Student: The target is an AsnC family transcriptional regulator from Caulobacter mirabilis: MTRRRTITDEDLRMVALIEGRSRVHGREVARRLGVSNTTAWRMLSRLQVDGVTRQAVALRRDFVGGACECLAYLQGRWLGPGDMEAFESELIGDPAAHSAVRITGGYDYRVQAFHPDIVAADRWFSHLLAQPGVAGGKLVFLQTLFDRPCYAAAILGLDGEGDRPPGRREAAPGEHRAAGEGAEAP

The starting minibinder is: GAGEYPVLPELEYTLLPDGSGFALRMRIRVIYDADRNGPPTPEAQRRADARVRRYIRQFREVVRENRERYPRSTAELVLETRVDGRTRRVRRRL

Folding the sequences together gives this model.
Amino acid sequence: MTRRRTITDEDLRMVALIEGRSRVHGREVARRLGVSNTTAWRMLSRLQVDGVTRQAVALRRDFVGGACECLAYLQGRWLGPGDMEAFESELIGDPAAHSAVRITGGYDYRVQAFHPDIVAADRWFSHLLAQPGVAGGKLVFLQTLFDRPCYAAAILGLDGEGDRPPGRREAAPGEHRAAGEGAEAP
Amino acid sequence: GAGEYPVLPELEYTLLPDGSGFALRMRIRVIYDADRNGPPTPEAQRRADARVRRYIRQFREVVRENRERYPRSTAELVLETRVDGRTRRVRRRL
């Protein structure tokens, strides 16, 4: 079992320099941090070793068509001791659950999943609904408009850098809330 | 955009009070308001209608399979349509 260290503001500043990029340029990172190239690469490598960052190839969610992507919201009464812990263990062990979070606002969990259609999603979700303590839920099917991993910069309240797309997009209506923002009185 | 109508399904599962099954509800939202997406083409409208029919067909299968597991489960379809800025809701028990 690997102990997770506490994330610092320095960690977030380093991640903000590299997150969302298809390629990491250590020289640029070194310049912005005011350190040597070797030190920059060592600091970036430590983030990966510590498990703060990871690299993975993933299908962009905005290319997913149909009703394939869903968010499953679950609500329970959780009356038995350990019911929530057991349910969370079931989620961790479920390869069809691609991410899961505890939430507020009337549901206890939100689980992201992909399925070929609504019937397949229901079959999967019915397994979760059968778990002890679960009182119901909702499957929301969605179409991702964009997927932009810029979490560290947002947490720090930074403006971002030139590798951000600063208003360059002529978004199709509905890709952003730009239709509502781009509308202007005559 | 132009010519594509959003079709957004949602399934809700509420445990019945006696725990014997679920009240199932599918909501399908369809927007036929051409003002926001440009003029609709007949092809785009046919695609939206086909999606609605496909989701309804799939919901019937969901209900059938759920009732095999939980015979007392109930089911309701809610179709919300928006035409010329007005929303209409049609409900049907299955």

Tutor: Nothing here is measured in a lab; structures and outcomes alike are computer predictions.

Student: Do Leu11Val, Glu12Trp and Glu61Arg make this a better binder?

Tutor: No, predicted binding is about the same, so the starting design remains the incumbent. Val11 keeps its backbone hydrogen bond to target Leu139 but loses side-chain packing there and at Ile118. Arg61 trades a salt bridge with target Arg123 for like-charge proximity. New contacts, including Trp12 against target Lys138, may compensate.

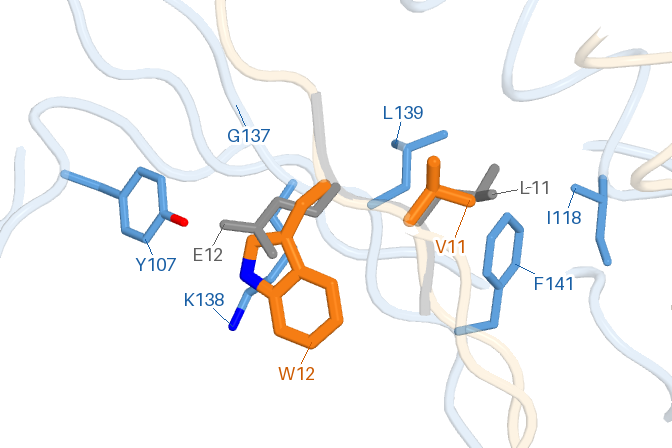
Leu11Val and Glu12Trp near target Ile118, Lys138 and Leu139, with old side chains gray, new ones orange and target residues blue. Only one of the repeated predictions is pictured each time, with dashes for its possible hydrogen bonds; the text counts only contacts that most of the models share.

Student: Tell me if Gly1Asn, Glu10Lys and Tyr55His compromise binding.

Tutor: Yes, predicted binding is severely compromised, and the binder cannot be placed reliably. Lys10 reverses the charge that paired with target Lys138, and His55 replaces a ring resting on target Ala67 and Ile118. Either could hurt.

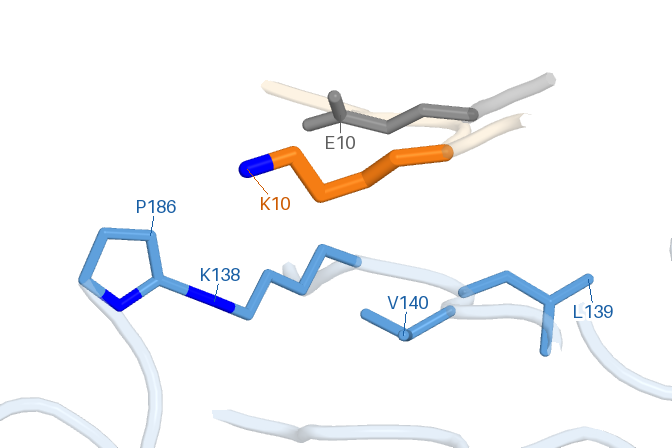
Glu10Lys near target Lys138 and Val140.

Student: Is the Glu12Asp, Tyr55Met, Glu65Asp variant better, worse or the same as the incumbent?

Tutor: About the same in the predictions, so it is set aside. Asp12 gains a salt bridge with target Lys138 while the shorter Asp65 loses one with target Arg123, perhaps an even trade. Met55 still covers target Ile118, though not Ala67.

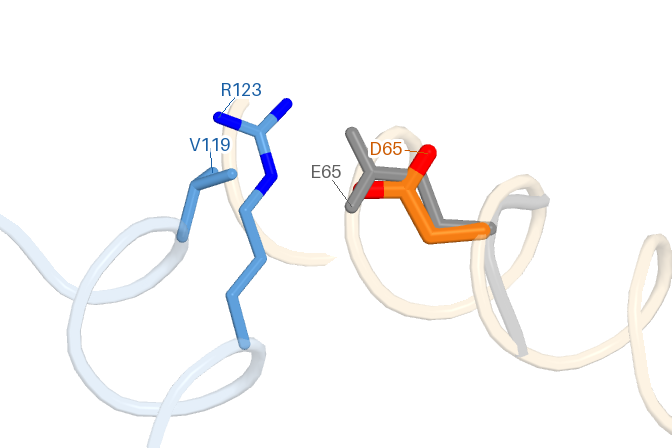
Glu65Asp near target Val119 and Arg123.

Student: Are Asn66His and Tyr70Lys an upgrade?

Tutor: Yes, a predicted upgrade, and both enter the incumbent. Asn66 had no stable contact, whereas His66 hydrogen-bonds from the binder's helix to target Asp122 and Ser126. That is the likelier cause, since Lys70 merely gives up a faint touch on target Ala130. Binder Glu61 loses its salt bridge along the way.

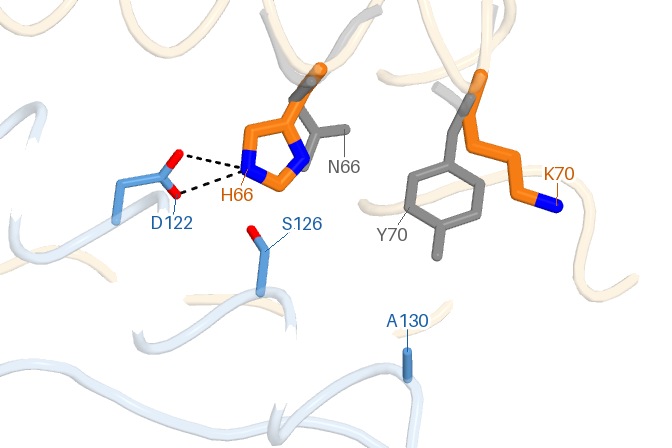
Asn66His and Tyr70Lys near target Asp122, Ser126 and Ala130.

Student: Would you expect Leu15Phe and Gln58Arg to loosen the binder's hold?

Tutor: Yes, the modelled hold loosens. Phe15 adds contact with target Gly136 but loses the backbone bond to Ala135. Arg58 drops glutamine's hydrogen bond to the backbone of target Ile118, and binder Pro9, Met26 and Tyr55 all lose touch with that isoleucine, suggesting a disturbed hydrophobic cluster.

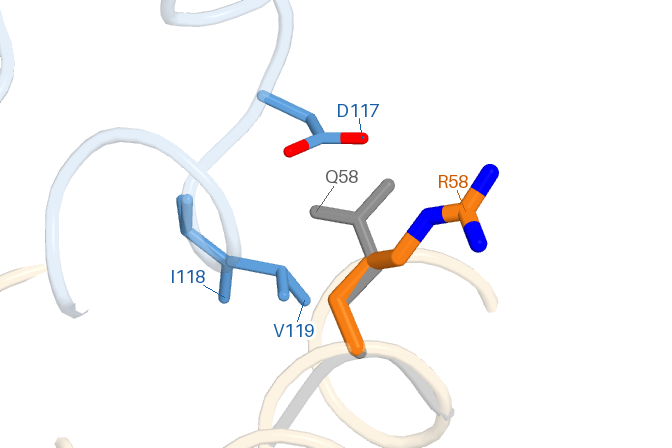
Gln58Arg near target Asp117, Ile118 and Val119, with the old binder laid onto the new pose.

Student: Do Pro6Ile, Leu11Ile and Leu15Arg improve the binder?

Tutor: Yes, they are predicted to, and all three join the incumbent. Arg15 keeps the backbone bond to target Ala135 and adds hydrogen bonds to the backbone of Leu129 and Val134, plausibly because its long side chain can reach their carbonyls. Ile11 retains only its backbone bond to target Leu139, Ile6 grazes target Gln143, and binder Glu10 now lies against target Val140. No edit is tested alone, so credit is uncertain.

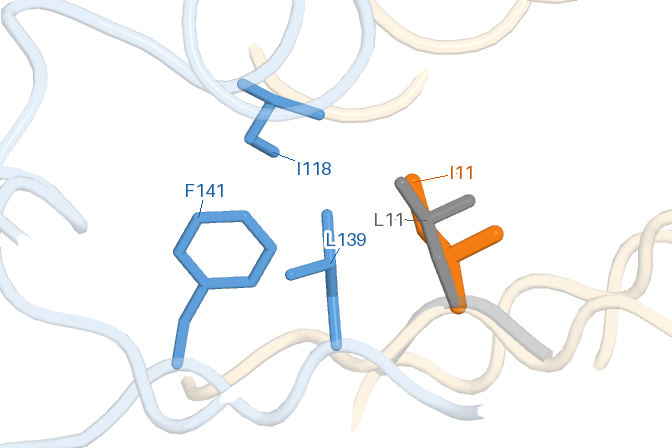
Leu11Ile near target Ile118, Leu139 and Phe141.

Student: Tell me whether Tyr13Thr and Glu65Gln compromise binding.

Tutor: Yes, badly, by prediction. Tyr13 hydrogen-bonded to target Asp122 while covering Phe125, Leu129, Gly137 and Leu139. Threonine keeps the backbone bond to Gly137, but its small side chain reaches only Leu129. Neutral Gln65 also forfeits the salt bridge with target Arg123.

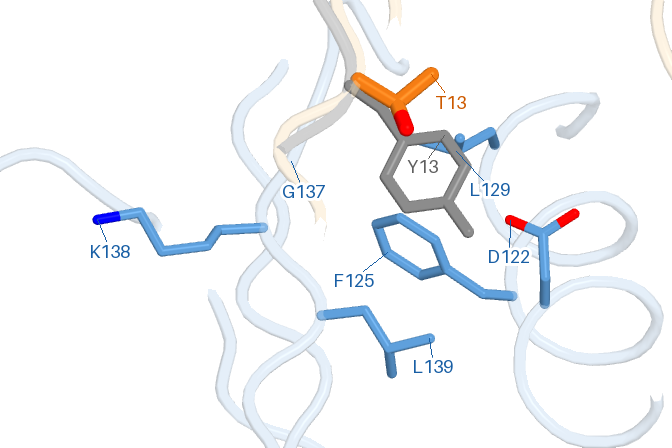
Tyr13Thr near target Asp122, Phe125, Leu129 and Leu139.

Student: How does the Glu10Ala, Tyr13Phe, Tyr55Glu variant compare with the incumbent?

Tutor: It is predicted to be far worse, with no trustworthy bound arrangement. Phe13 lacks the hydroxyl for target Asp122, Ala10 offers less to target Val140, and Glu55 puts a charge where a ring covered target Ile118. Their effects cannot be separated.

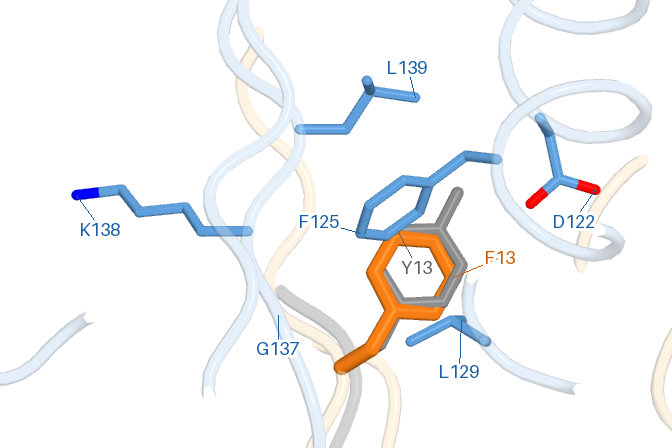
Tyr13Phe near target Asp122, Phe125 and Leu129.

Student: Are Ile11Ser and Phe22Tyr an upgrade?

Tutor: No, a steep predicted downgrade, which the contacts don't explain. Ser11 keeps the backbone bond to target Leu139, and Tyr22 still meets target Leu129. Both add hydroxyls near hydrophobic surface, where shedding water may be costly.

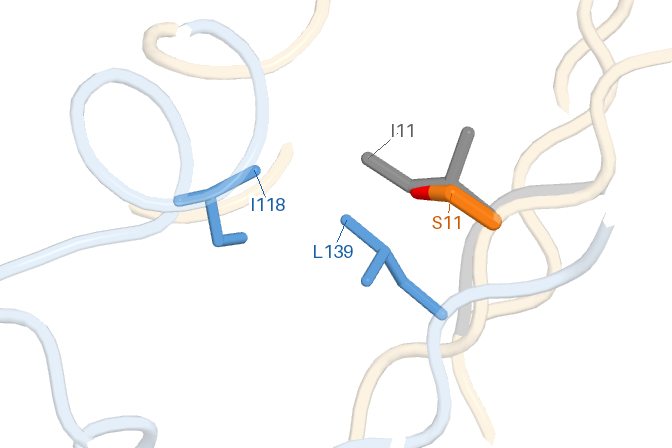
Ile11Ser near target Ile118 and Leu139.

Student: Would you expect Glu10Ser, Ile11Tyr and Gln58Val to loosen the hold?

Tutor: Yes, the predicted hold weakens greatly, and the binder's position becomes uncertain. Ser10 offers target Val140 less surface, Tyr11 may crowd the strand pairing at target Leu139, and Val58 cannot make glutamine's hydrogen bond to target Ile118.

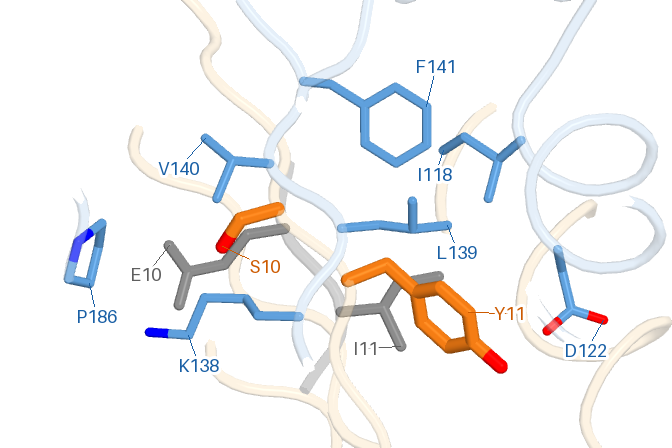
Ile11Tyr and Glu10Ser near target Ile118, Leu139 and Val140, with the variant laid onto the earlier design's pose.

Student: Do Glu10Lys, Glu12Pro and Arg15Ala make a better binder?

Tutor: No, a much worse one in the predictions. Lys10 brings positive charge near target Lys138, and Ala15 loses the hydrogen bonds to target Leu129, Val134 and Ala135. Position 12 makes little contact either way, but proline lacks an amide hydrogen and may distort the binding strand.

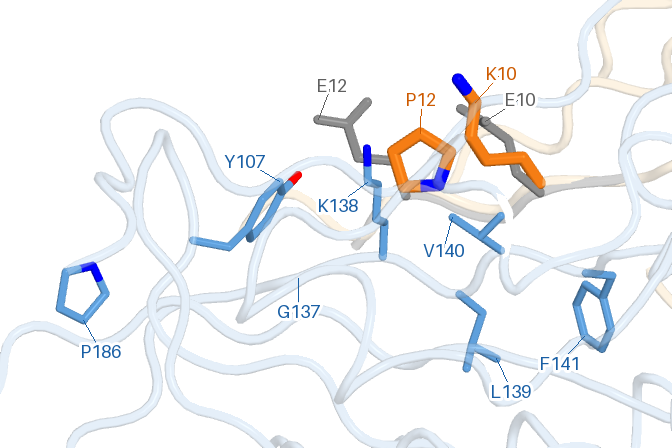
Glu10Lys and Glu12Pro near target Gly137, Lys138 and Val140.

Student: Tell me if Glu10Tyr, Glu12Gln and Arg15Tyr compromise binding.

Tutor: Yes, predicted binding suffers. Tyr10 still rests on target Val140, and Gln12 gains a hydrogen bond to the backbone of target Gly137. Tyr15, however, keeps arginine's bond to target Leu129 without those to Val134 and Ala135, and binder Tyr13 slips off target Leu139. Those losses seem to outweigh the gain.

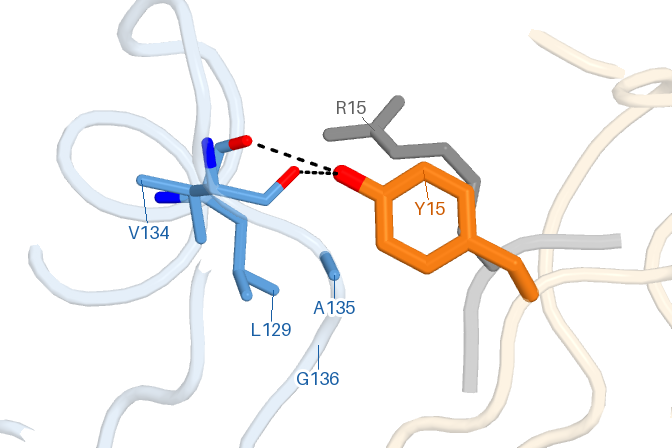
Arg15Tyr near target Leu129, Val134 and Ala135.

Student: Is the Ile6Thr, Arg15Tyr, Phe22Ala variant better, worse or the same?

Tutor: Worse, by prediction. Here Tyr15 only skims the target, without arginine's hydrogen bonds, and Ala22 is too short to reach target Leu129 as phenylalanine did. Thr6 grazes target Gln143 as before, so the loss probably lies around Leu129.

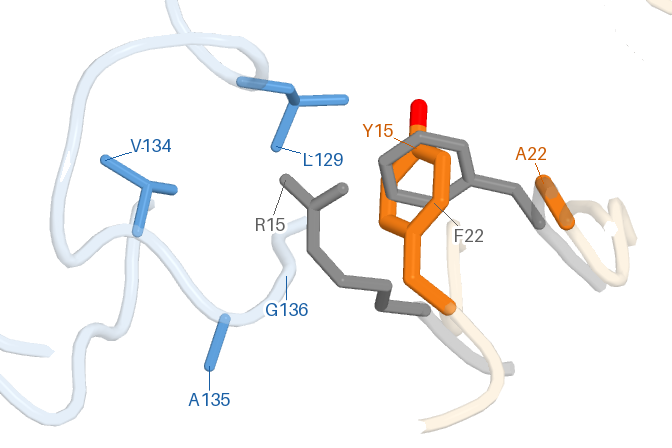
Arg15Tyr and Phe22Ala near target Leu129, Val134 and Ala135.

Student: Are Glu12Asp and Tyr13Val an upgrade?

Tutor: No, a large predicted downgrade, although Asp12 again pairs with target Lys138. Val13 touches target Phe125 and Leu129 but loses Leu139 and the Asp122 hydrogen bond, and binder Phe22 leaves Leu129. Since Asp12 appeared earlier in a variant that held steady, valine is the stronger suspect.

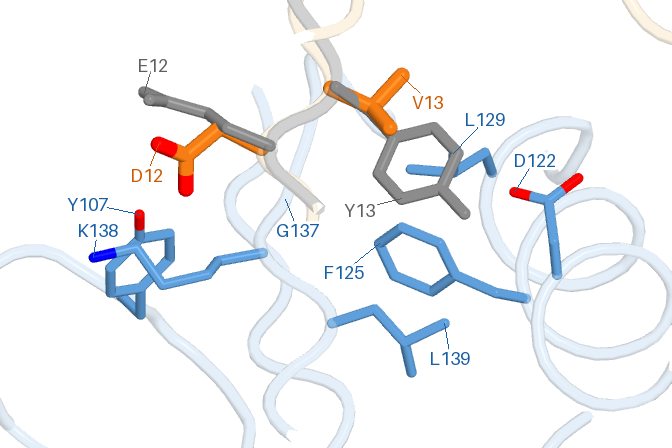
Tyr13Val and Glu12Asp near target Asp122, Phe125, Leu129 and Lys138.

Student: Would you expect Leu8Gln, Glu10Asp and Tyr13Phe to loosen the hold?

Tutor: Yes, the computed hold loosens, even as Asp10 gains a salt bridge with target Lys138. Phe13 preserves the ring's packing but cannot hydrogen-bond to target Asp122, which hints that the hydroxyl matters. Gln8 also gives up leucine's contact with target Leu142, and may share the blame.

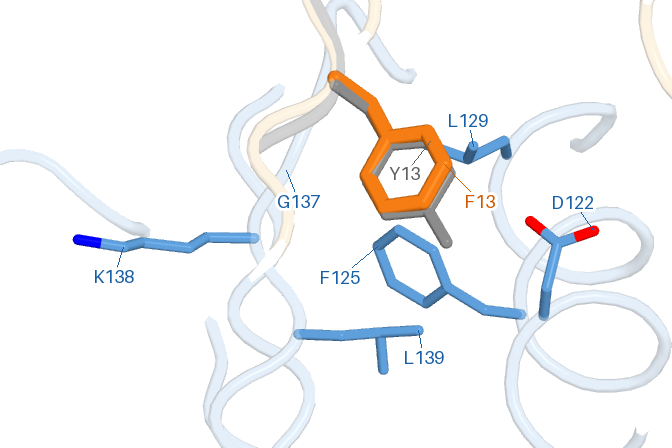
Tyr13Phe near target Asp122, Phe125, Leu129 and Leu139.

Student: Do Tyr13Ser and His66Arg make a better binder?

Tutor: No, predicted binding is worse. Ser13 loses the bond to target Asp122 and packs only against Phe125. Arg66 forms a salt bridge with Asp122 and keeps the bond to target Ser126, which might explain why the drop is milder than with threonine or valine at 13.

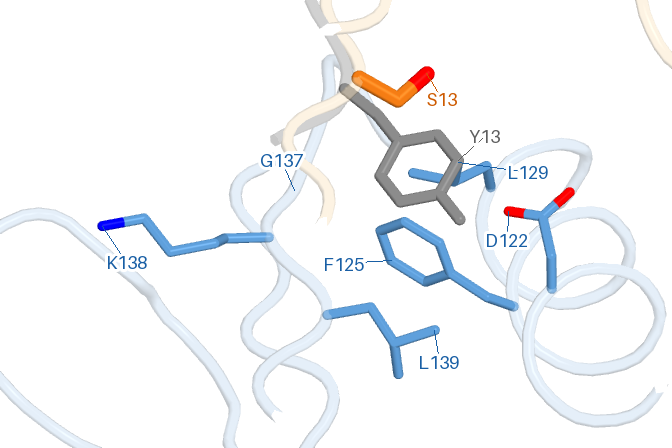
Tyr13Ser near target Asp122, Phe125 and Leu129.

Student: Tell me if Phe22Trp, Tyr55Trp and Leu79Val compromise binding.

Tutor: No, predicted binding is intact but no better, so the incumbent stays. Trp22 keeps target Leu129 and extends to Ala135 and Gly136, while Trp55 covers target Ala67 and Ile118 as tyrosine did. Position 79 makes no lasting contact either way. Both aromatic sites seem to have room for larger rings.

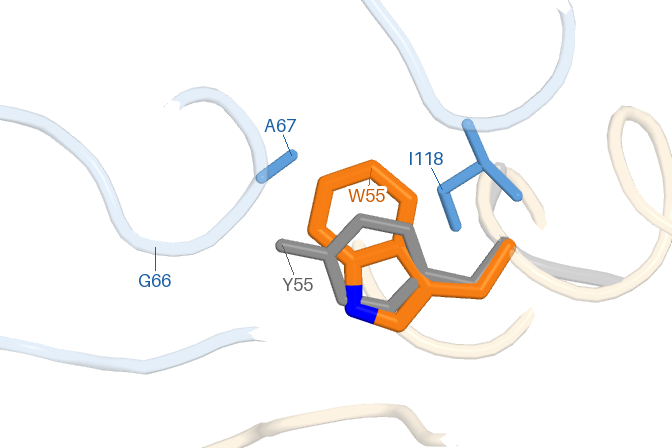
Tyr55Trp near target Gly66, Ala67 and Ile118.

Student: Which design comes out best overall?

Tutor: The one carrying Pro6Ile, Leu11Ile, Leu15Arg, Asn66His and Tyr70Lys, with a confidently modelled interface and far better predicted binding than the start: GAGEYIVLPEIEYTRLPDGSGFALRMRIRVIYDADRNGPPTPEAQRRADARVRRYIRQFREVVREHRERKPRSTAELVLETRVDGRTRRVRRRL

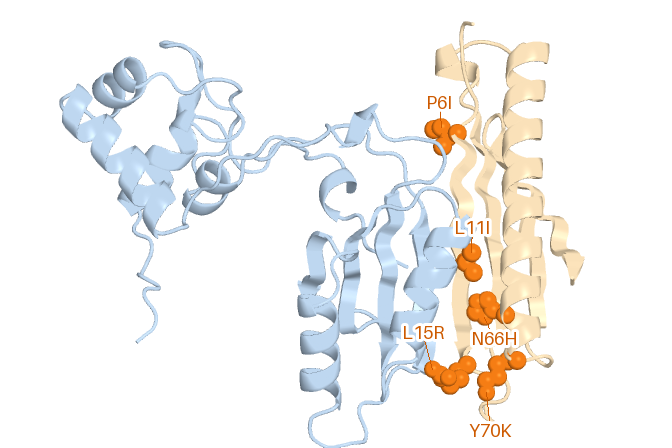
The final complex, with the target pale blue, the binder pale orange and side chains that differ from the start as orange spheres.

Student: What does this target want from a binder?

Tutor: The predictions favor a strand whose backbone pairs with target Phe141, Leu139, Gly137 and Ala135, through binder positions 9, 11, 13 and 15. Position 13 suits tyrosine, with a ring for the hydrophobic patch and a hydroxyl for target Asp122. Position 15 suits arginine, donating hydrogen bonds to the target backbone, and position 11 an aliphatic side chain.

Beside that strand, they favor a hydrophobic ring at 22 against target Leu129, and a large, mostly nonpolar side chain at 55 against target Ile118. Gln58 hydrogen-bonds to that isoleucine's backbone, and a donor such as His66 serves target Asp122 and Ser126.

They disfavor replacing Tyr13, Arg15 or Gln58, and putting lysine at 10, serine or tyrosine at 11, or proline at 12, though each of these changes came with other edits. A new salt bridge to target Lys138 never yields a better variant here, so preserving the strand pairing and the packing around it appears to matter more.